The binder covered a largely hydrophobic surface of an ORF6N domain-containing protein from Bacteroidales, where helices, strands and loops brought aliphatic and aromatic side chains together beside several charged ones.

Target sequence: MDLQIIQNKIFEVRGYRVMLDLHLAELYQVETRALKQAVKRNIDRFPSDFMFELNKDEWLGLITNCDKFPDNIRHTPTPPMAFTEQG

Starting minibinder, 92 residues: SEEEIVKELVEIIKKIGRQGFGKVDPASLVRLLEIIRKFVKSKGGRFSDDDKDYITALIVYLAVIKAFLPEDEPELKEMIQEVIEELLKILQ

In silico complex, binder last:
């Protein structure tokens, strides 16, 4: 198995590989809001390009082209925060 | 001092960011994990709400590094996971 993308929940946005806040929150059983707030409050302590928020068009593109998102996520008005390896 | 530990932690985090997570040298990762443990020890088991926020952000940062490490680095991934689990216990 050369492609293990399903296990890692890794997507491509803006030419970067990213993980999304909702998957990290689920993996570590933390509320997504709490995770986002904690990162934002401490953003000065991390690389400037470690995190960015998706815009609505990017989020719609991911939802449309990937079946791995739950239906309740597809109706959320706020696009997720993404974390990139280009940090 | 605690302030010096946080400054050291911020510096290694930003150094790793300049390297790129997939290209980070193992020594920098080991040093990062050592400094995180030093930070935790410096609190003496007393974690403020601000400390817990920072610990949450560190868990996210470590999880992202682990996810993007090359597959031929299983020892580094395990070392990172051990520290993540230590930090998660603090948040309980």
């Amino acid at each position: 198995m050369d492609l293990q993308i399903i296990q890692n929940k890794i997507f491509e946005v803006r030419g970067y590989r990213v993980m999304l806040d909702l998957h990290l929150a689920e993996l570590y059983q933390v509320e997504t809001r709490a995770l986002k707030q904690a990162v934002k409050r401490n953003i000065d302590r991390f690389p400037s390009d470690f995190m960015f928020e998706l815009n609505k068009d990017e989020w719609l593109g991911l939802i449309t082209n990937c079946d791995k998102f739950p239906d309740n996520i597809r109706h959320t008005p706020t696009p997720p925060m993404a974390f990139t390896e280009q940090g | 001092s605690e302030e010096e530990i946080v400054k050291e932690l911020v510096e290694i985090i930003k150094k790793i960011g300049r390297q790129g997570f997939g290209k980070v040298d193992p020594a920098s990762l080991v040093r990062l994990l050592e400094i995180i443990r030093k930070f935790v020890k410096s609190k003496g088991g007393r974690f403020s709400d601000d400390d817990k926020d920072y610990i949450t952000a560190l868990i996210v940062y470590l999880a992202v590094i682990k996810a993007f490490l090359p597959e031929d680095e299983p020892e580094l991934k395990e070392m990172i996971q051990e520290v993540i689990e230590e930090l998660l216990k603090i948040l309980q």

All structures, and all gains, losses and neutral effects, were computed rather than measured.

The binder's third helix lay across target Leu35, Val39, Phe46, Phe50 and Phe83. Its first helix and the following loop met target Arg45, Pro47 and Glu85, while its fourth helix reached target Tyr28. Each round mutated the best design so far and was judged against it, and mutations were carried forward only where stated.

Round 1 made Ala57Lys in the third helix, where alanine rested against target Val39 and Phe46. The mutation was predicted to be severely damaging. No reliable bound arrangement emerged, probably because a long, charged side chain could not fit this close hydrophobic contact.

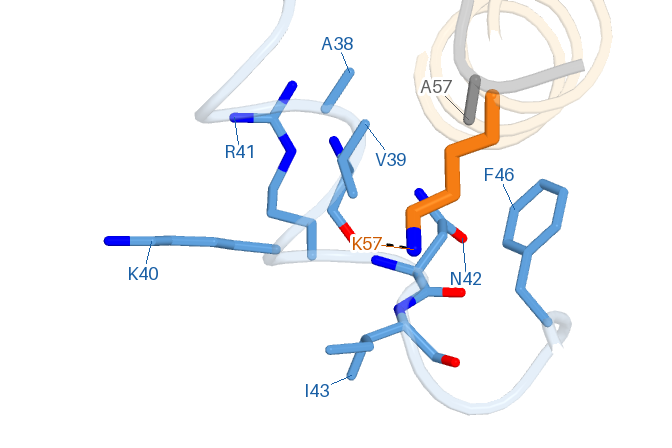
Ala57Lys beside target Val39 and Phe46, with the old side chain gray, the new one orange and target residues blue. In every panel, a dashed line is a polar contact in that particular model; the text follows the consensus of the predictions, so the two can differ.

Round 2, Ala63Gly, removed a third-helix methyl group that touched target Tyr28. It was predicted to improve binding and became part of the best design so far. Glycine only grazed target Leu24 and Tyr28, but binder Val64 gained contact with target Leu24, and binder Phe21 with target Gly87. Losing the methyl may have let neighboring groups settle closer.

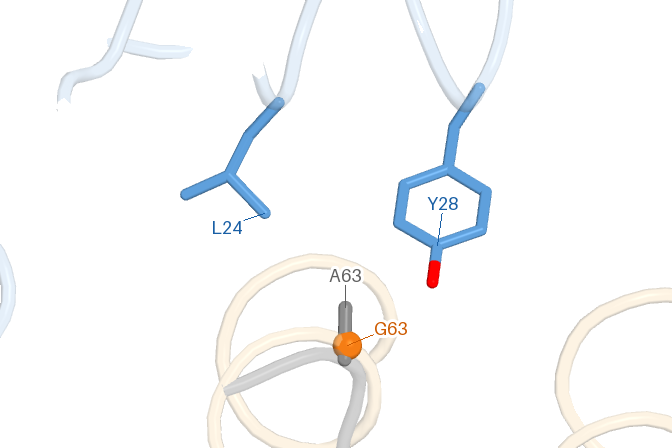
Ala63Gly with target Leu24 and Tyr28.

Round 3 tested Tyr54Phe, at a third-helix ring lying against target Asn42, Arg45 and Phe46. The change was predicted to be tolerated. Phenylalanine kept the same partners, suggesting that the hydroxyl contributed little.

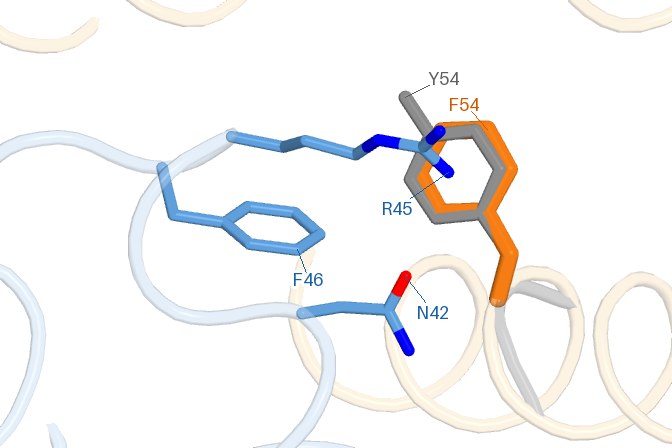
Tyr54Phe with target Asn42, Arg45 and Phe46.

In round 4, Ala67Arg replaced an alanine that met target Met19 late in the third helix. The calculation found little difference. Arginine retained that contact and reached target Ile10, so there appeared to be room here, but little reward for filling it.

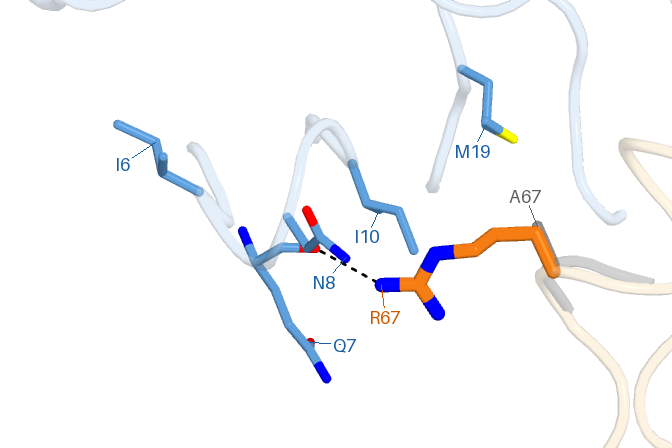
Ala67Arg near target Ile10 and Met19.

Round 5 combined Tyr54Phe/Val60Thr. The tyrosine adjoined target Asn42, Arg45 and Phe46, and the valine, midway along the same helix, sat among target Leu35, Val39 and Phe83. The pair came out level in the prediction. Both replacements kept their partners, threonine presumably because it closely matches valine in shape.

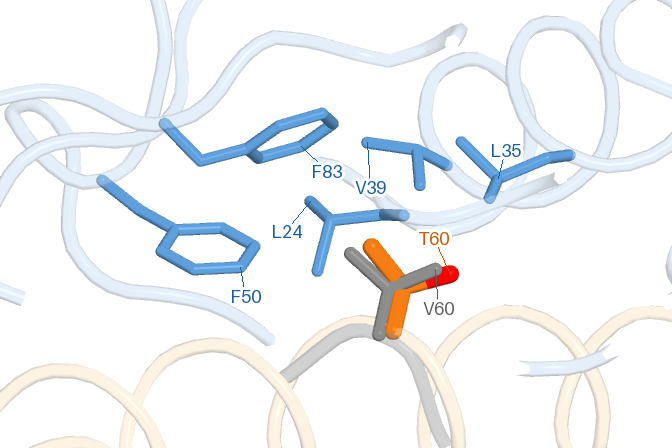
Val60Thr among target Leu35, Val39 and Phe83.

Round 6, Gly17Ile/Tyr54Ile, changed that tyrosine along with a first-helix glycine that skimmed target Pro47, Gln86 and Gly87. The calculation strongly disfavored it. Binder Ile17 met target Pro47 and Phe50, while binder Ile54 kept only target Arg45. Binder Asp50 gained a salt bridge to that arginine, but binder Lys14 lost its hydrogen bond to the target Asp44 backbone. Crowding at 17, loss of the ring at 54, or both could have been responsible.

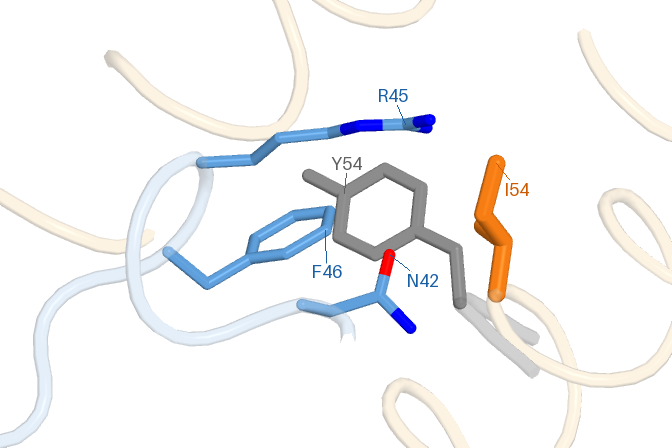
Tyr54Ile beside target Asn42, Arg45 and Phe46.

Round 7 introduced Tyr61Leu/Leu88Phe. The third-helix tyrosine lay against target Phe46 and Phe50, and the fourth-helix leucine against target Tyr28. Together the mutations were expected to hurt. Binder Leu61 retained both partners, whereas binder Phe88 merely brushed target Tyr28 and Val30. Packing may have suffered at either site.

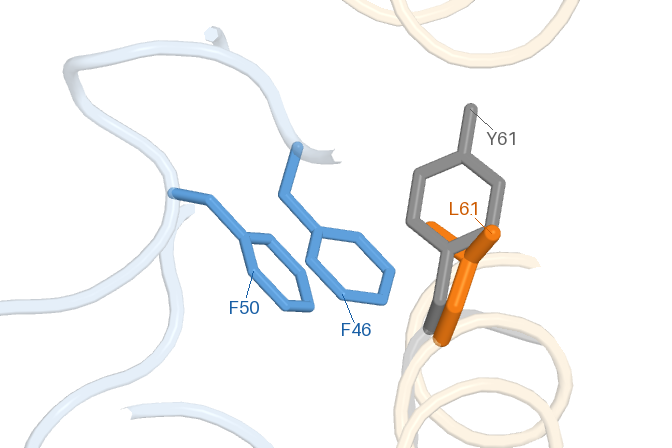
Tyr61Leu with target Phe46 and Phe50.

Round 8 made Val60Phe, at the valine nestled among target Leu35, Val39 and Phe83. It was predicted to impair binding greatly. The ring met target Leu24, Tyr28, Val30 and Leu35 but gave up Val39 and Phe83, apparently being too large for the space valine had occupied.

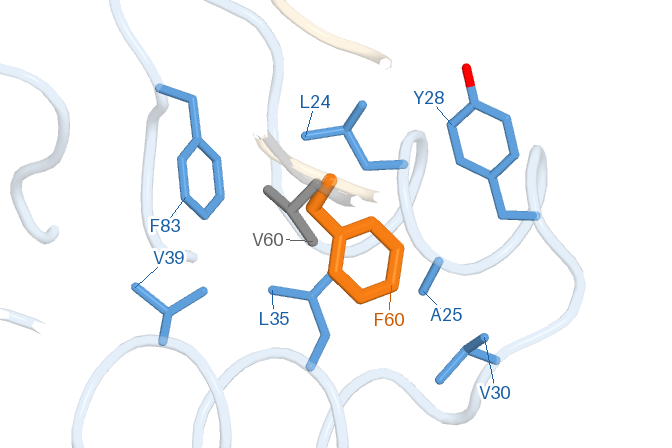
Val60Phe with target Leu24, Tyr28, Val30 and Leu35.

In round 9, Gly20His/Tyr61Val altered a loop glycine lightly touching target Glu85 and the tyrosine resting on target Phe46 and Phe50. The design came out behind in the prediction. The binder sat differently, its His20 without a lasting partner and its Val61 against target Tyr28, with a backbone hydrogen bond to it. The tyrosine may have helped set the original orientation, although its effect was not isolated.

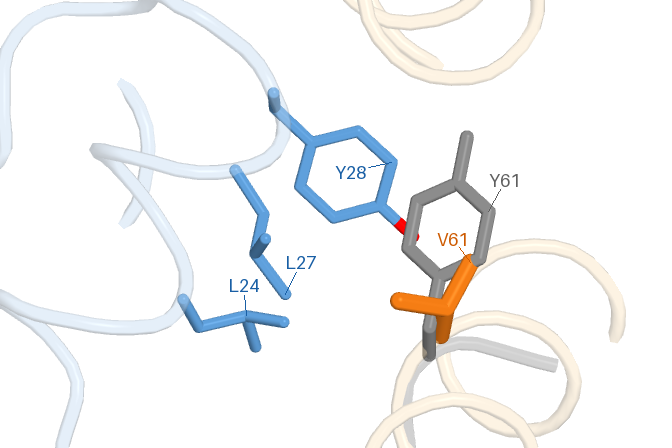
Tyr61Val near target Leu24, Leu27 and Tyr28, with the old binder superimposed on the new pose.

Round 10, Gly20Arg/Val60Tyr, changed the same glycine and the valine facing target Leu35, Val39 and Phe83. It was predicted to be highly damaging. Arginine only grazed target Glu85 and Gln86, and tyrosine met target Leu24 and Leu35. The resemblance to Val60Phe pointed to excess bulk at 60, without excluding a cost from arginine.

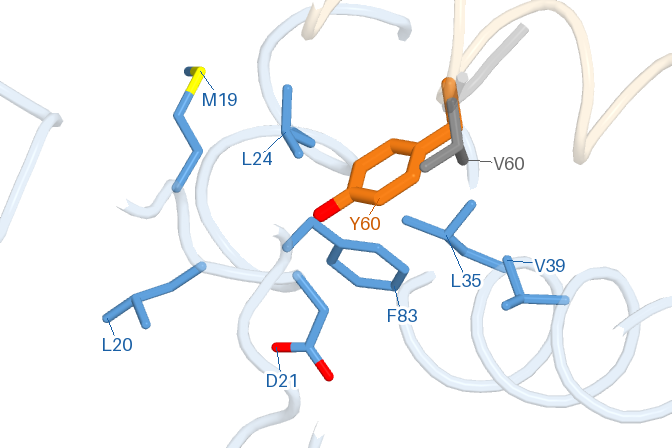
Val60Tyr with target Leu24, Leu35, Val39 and Phe83.

Round 11 placed Ala57Tyr at the alanine contacting target Val39 and Phe46. It fell far behind in the prediction. As with lysine, the binder could not be placed with confidence, suggesting that size was a problem even without charge.

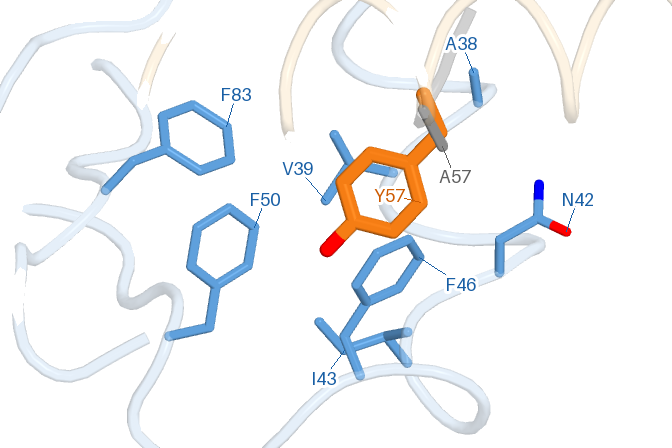
Ala57Tyr near target Val39, Asn42 and Phe46.

Round 12, Ile84Val, shortened a fourth-helix side chain touching target Tyr28. The computed effect was neutral. Valine still reached the ring, so the extra carbon seemed dispensable.

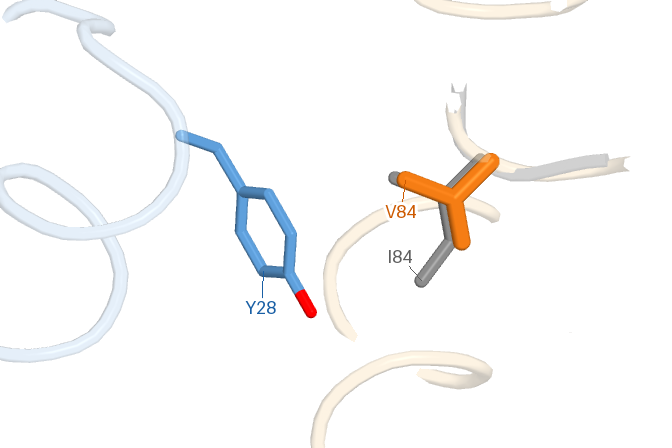
Ile84Val beside target Tyr28.

Round 13 tested Gly17Glu, where the first helix passed close to target Pro47, Gln86 and Gly87. The calculation disfavored it. Glutamate lay against target Pro47, but binder Phe21 lost its contact with target Phe50 and its backbone hydrogen bond with target Glu85. The bond from binder Lys14 to target Asp44 also disappeared. A side chain here probably displaced the neighboring loop.

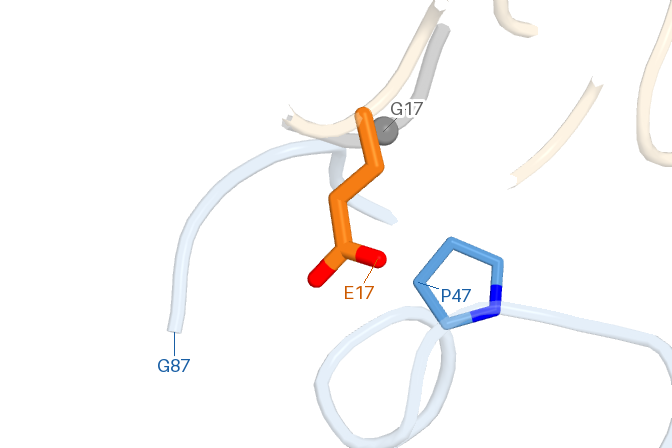
Gly17Glu with target Pro47 and Gly87.

In round 14, Ile84Tyr replaced the isoleucine beside target Tyr28. It was expected to hurt substantially. Tyrosine kept that contact, but binder Leu88 parted from target Tyr28 and binder Leu58 from target Phe46, perhaps because the larger ring disturbed the seating of the helices.

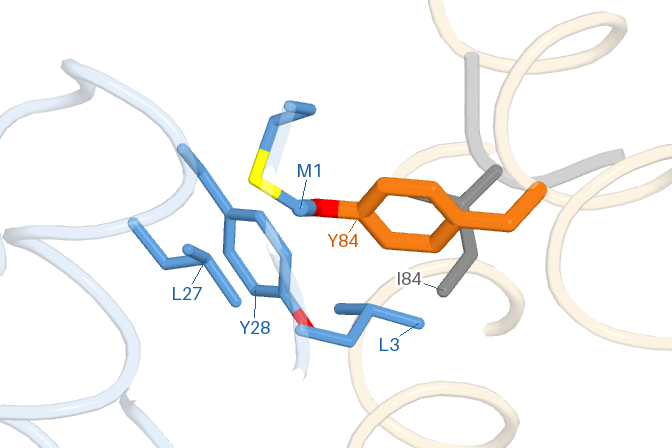
Ile84Tyr near target Leu3, Leu27 and Tyr28.

Round 15 made Lys66Asp/Glu71Ile. The third-helix lysine had slight contact with target Tyr28, as did the glutamate in the following loop with target Leu3 and Gln7. The pair was predicted to be tolerated. Aspartate brushed target Ile6 and isoleucine settled against target Leu3, contacts probably too peripheral to matter much.

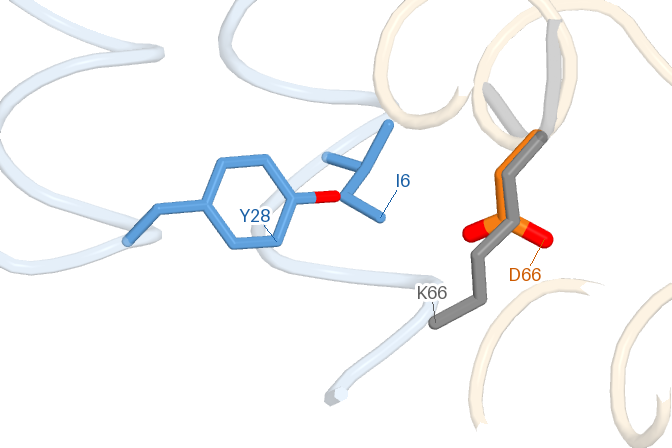
Lys66Asp with target Ile6 and Tyr28.

Round 16, Asp53Phe/Glu71Phe, changed that glutamate and a third-helix aspartate that touched target Ala38 and formed a salt bridge with target Arg41. Predicted binding was essentially unchanged. Binder Phe53 lay along target Gln37, Ala38 and Arg41, and binder Phe71 met target Leu3. New packing may have offset the lost salt bridge.

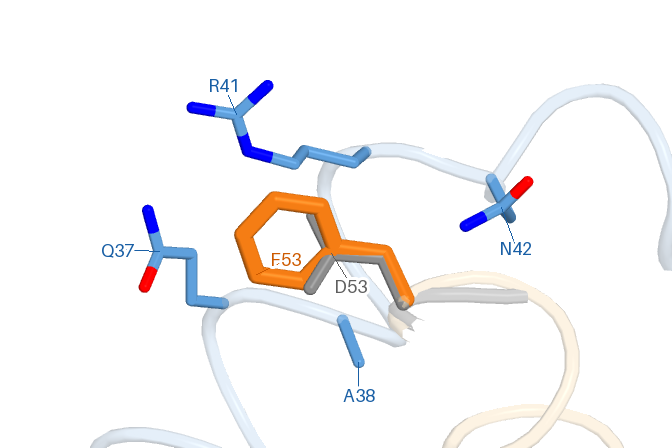
Asp53Phe beside target Gln37, Ala38 and Arg41.

Round 17 introduced Asp25Asn/Thr56Ile, at a loop aspartate with no persistent target contact and a third-helix threonine touching target Ala38. The pair was predicted to be advantageous, and both mutations were carried forward. Isoleucine added contacts with target Val30 and Leu35, while asparagine remained unengaged. Binder Phe21 gained a backbone hydrogen bond with target Gln86, though binder Lys14 lost its bond to target Asp44. Broader hydrophobic coverage at 56 was the likelier explanation, but neither mutation was tested alone.

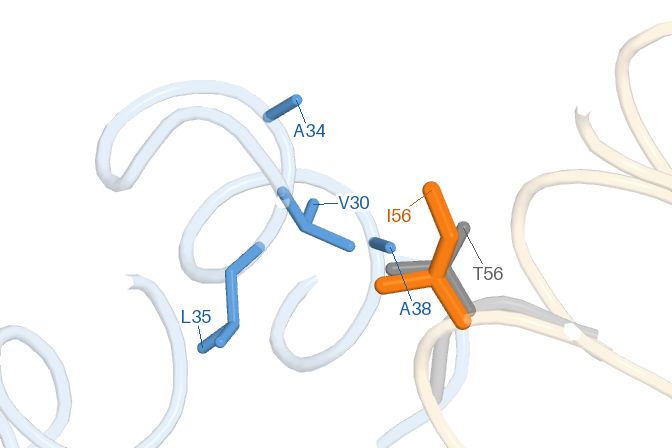
Thr56Ile among target Val30, Leu35 and Ala38.

Round 18 tested Tyr54Leu/Phe68Leu. The tyrosine met target Asn42, Arg45 and Phe46, while the phenylalanine, at the far end of the third helix, spanned target Ile10, Arg17, Val18, Met19 and Glu85. The combination was predicted to impair binding. Binder Leu54 kept only target Asn42, and binder Leu68 only target Ile10 and Arg17, adding a backbone hydrogen bond to the latter. Binder Phe21 also lost its backbone bonds to the target. Leucine probably lacked the reach of a ring at one or both sites.

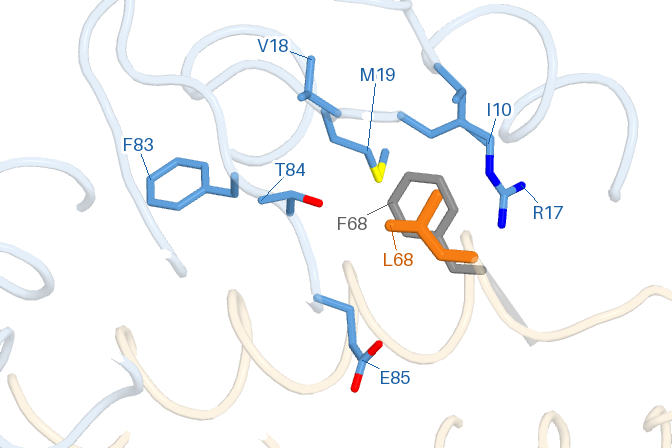
Phe68Leu with target Ile10, Arg17, Met19 and Glu85.

The best design overall carried Asp25Asn/Thr56Ile/Ala63Gly. The calculation favored it over the starting design, and its interface was predicted with confidence.

Final sequence: SEEEIVKELVEIIKKIGRQGFGKVNPASLVRLLEIIRKFVKSKGGRFSDDDKDYIIALIVYLGVIKAFLPEDEPELKEMIQEVIEELLKILQ

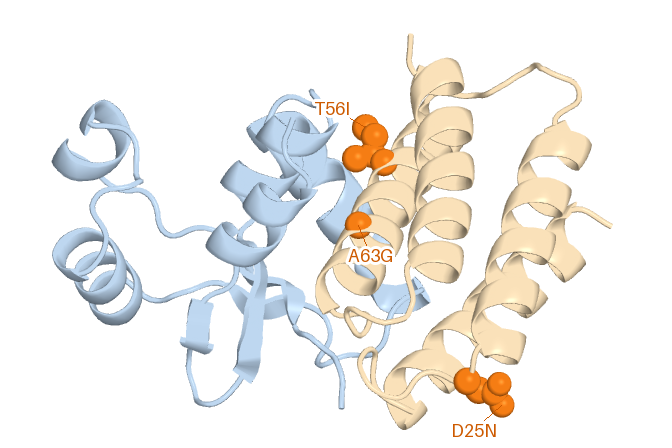
The final complex, with the target pale blue, the binder pale orange and the side chains that differ from the start as orange spheres.

Against this target, the predictions favored a hydrophobic third helix with closely matched side-chain sizes: alanine at binder position 57, valine or similarly shaped threonine at 60, and glycine at 63. Paired mutations suggested, less firmly, isoleucine at 56 and aromatic rings at 54 and 61 against target Phe46, and at 68 against the target's Arg17 to Met19 strand. On the flanks, the predictions favored glycine at binder position 17, a binder Phe21 loop able to hydrogen bond with the target backbone, and isoleucine or valine at 84 against target Tyr28. Binder positions 53, 66, 67 and 71 accepted quite different chemistry without predicted gain. The changes most clearly to avoid were large side chains at 57, 60 and 84.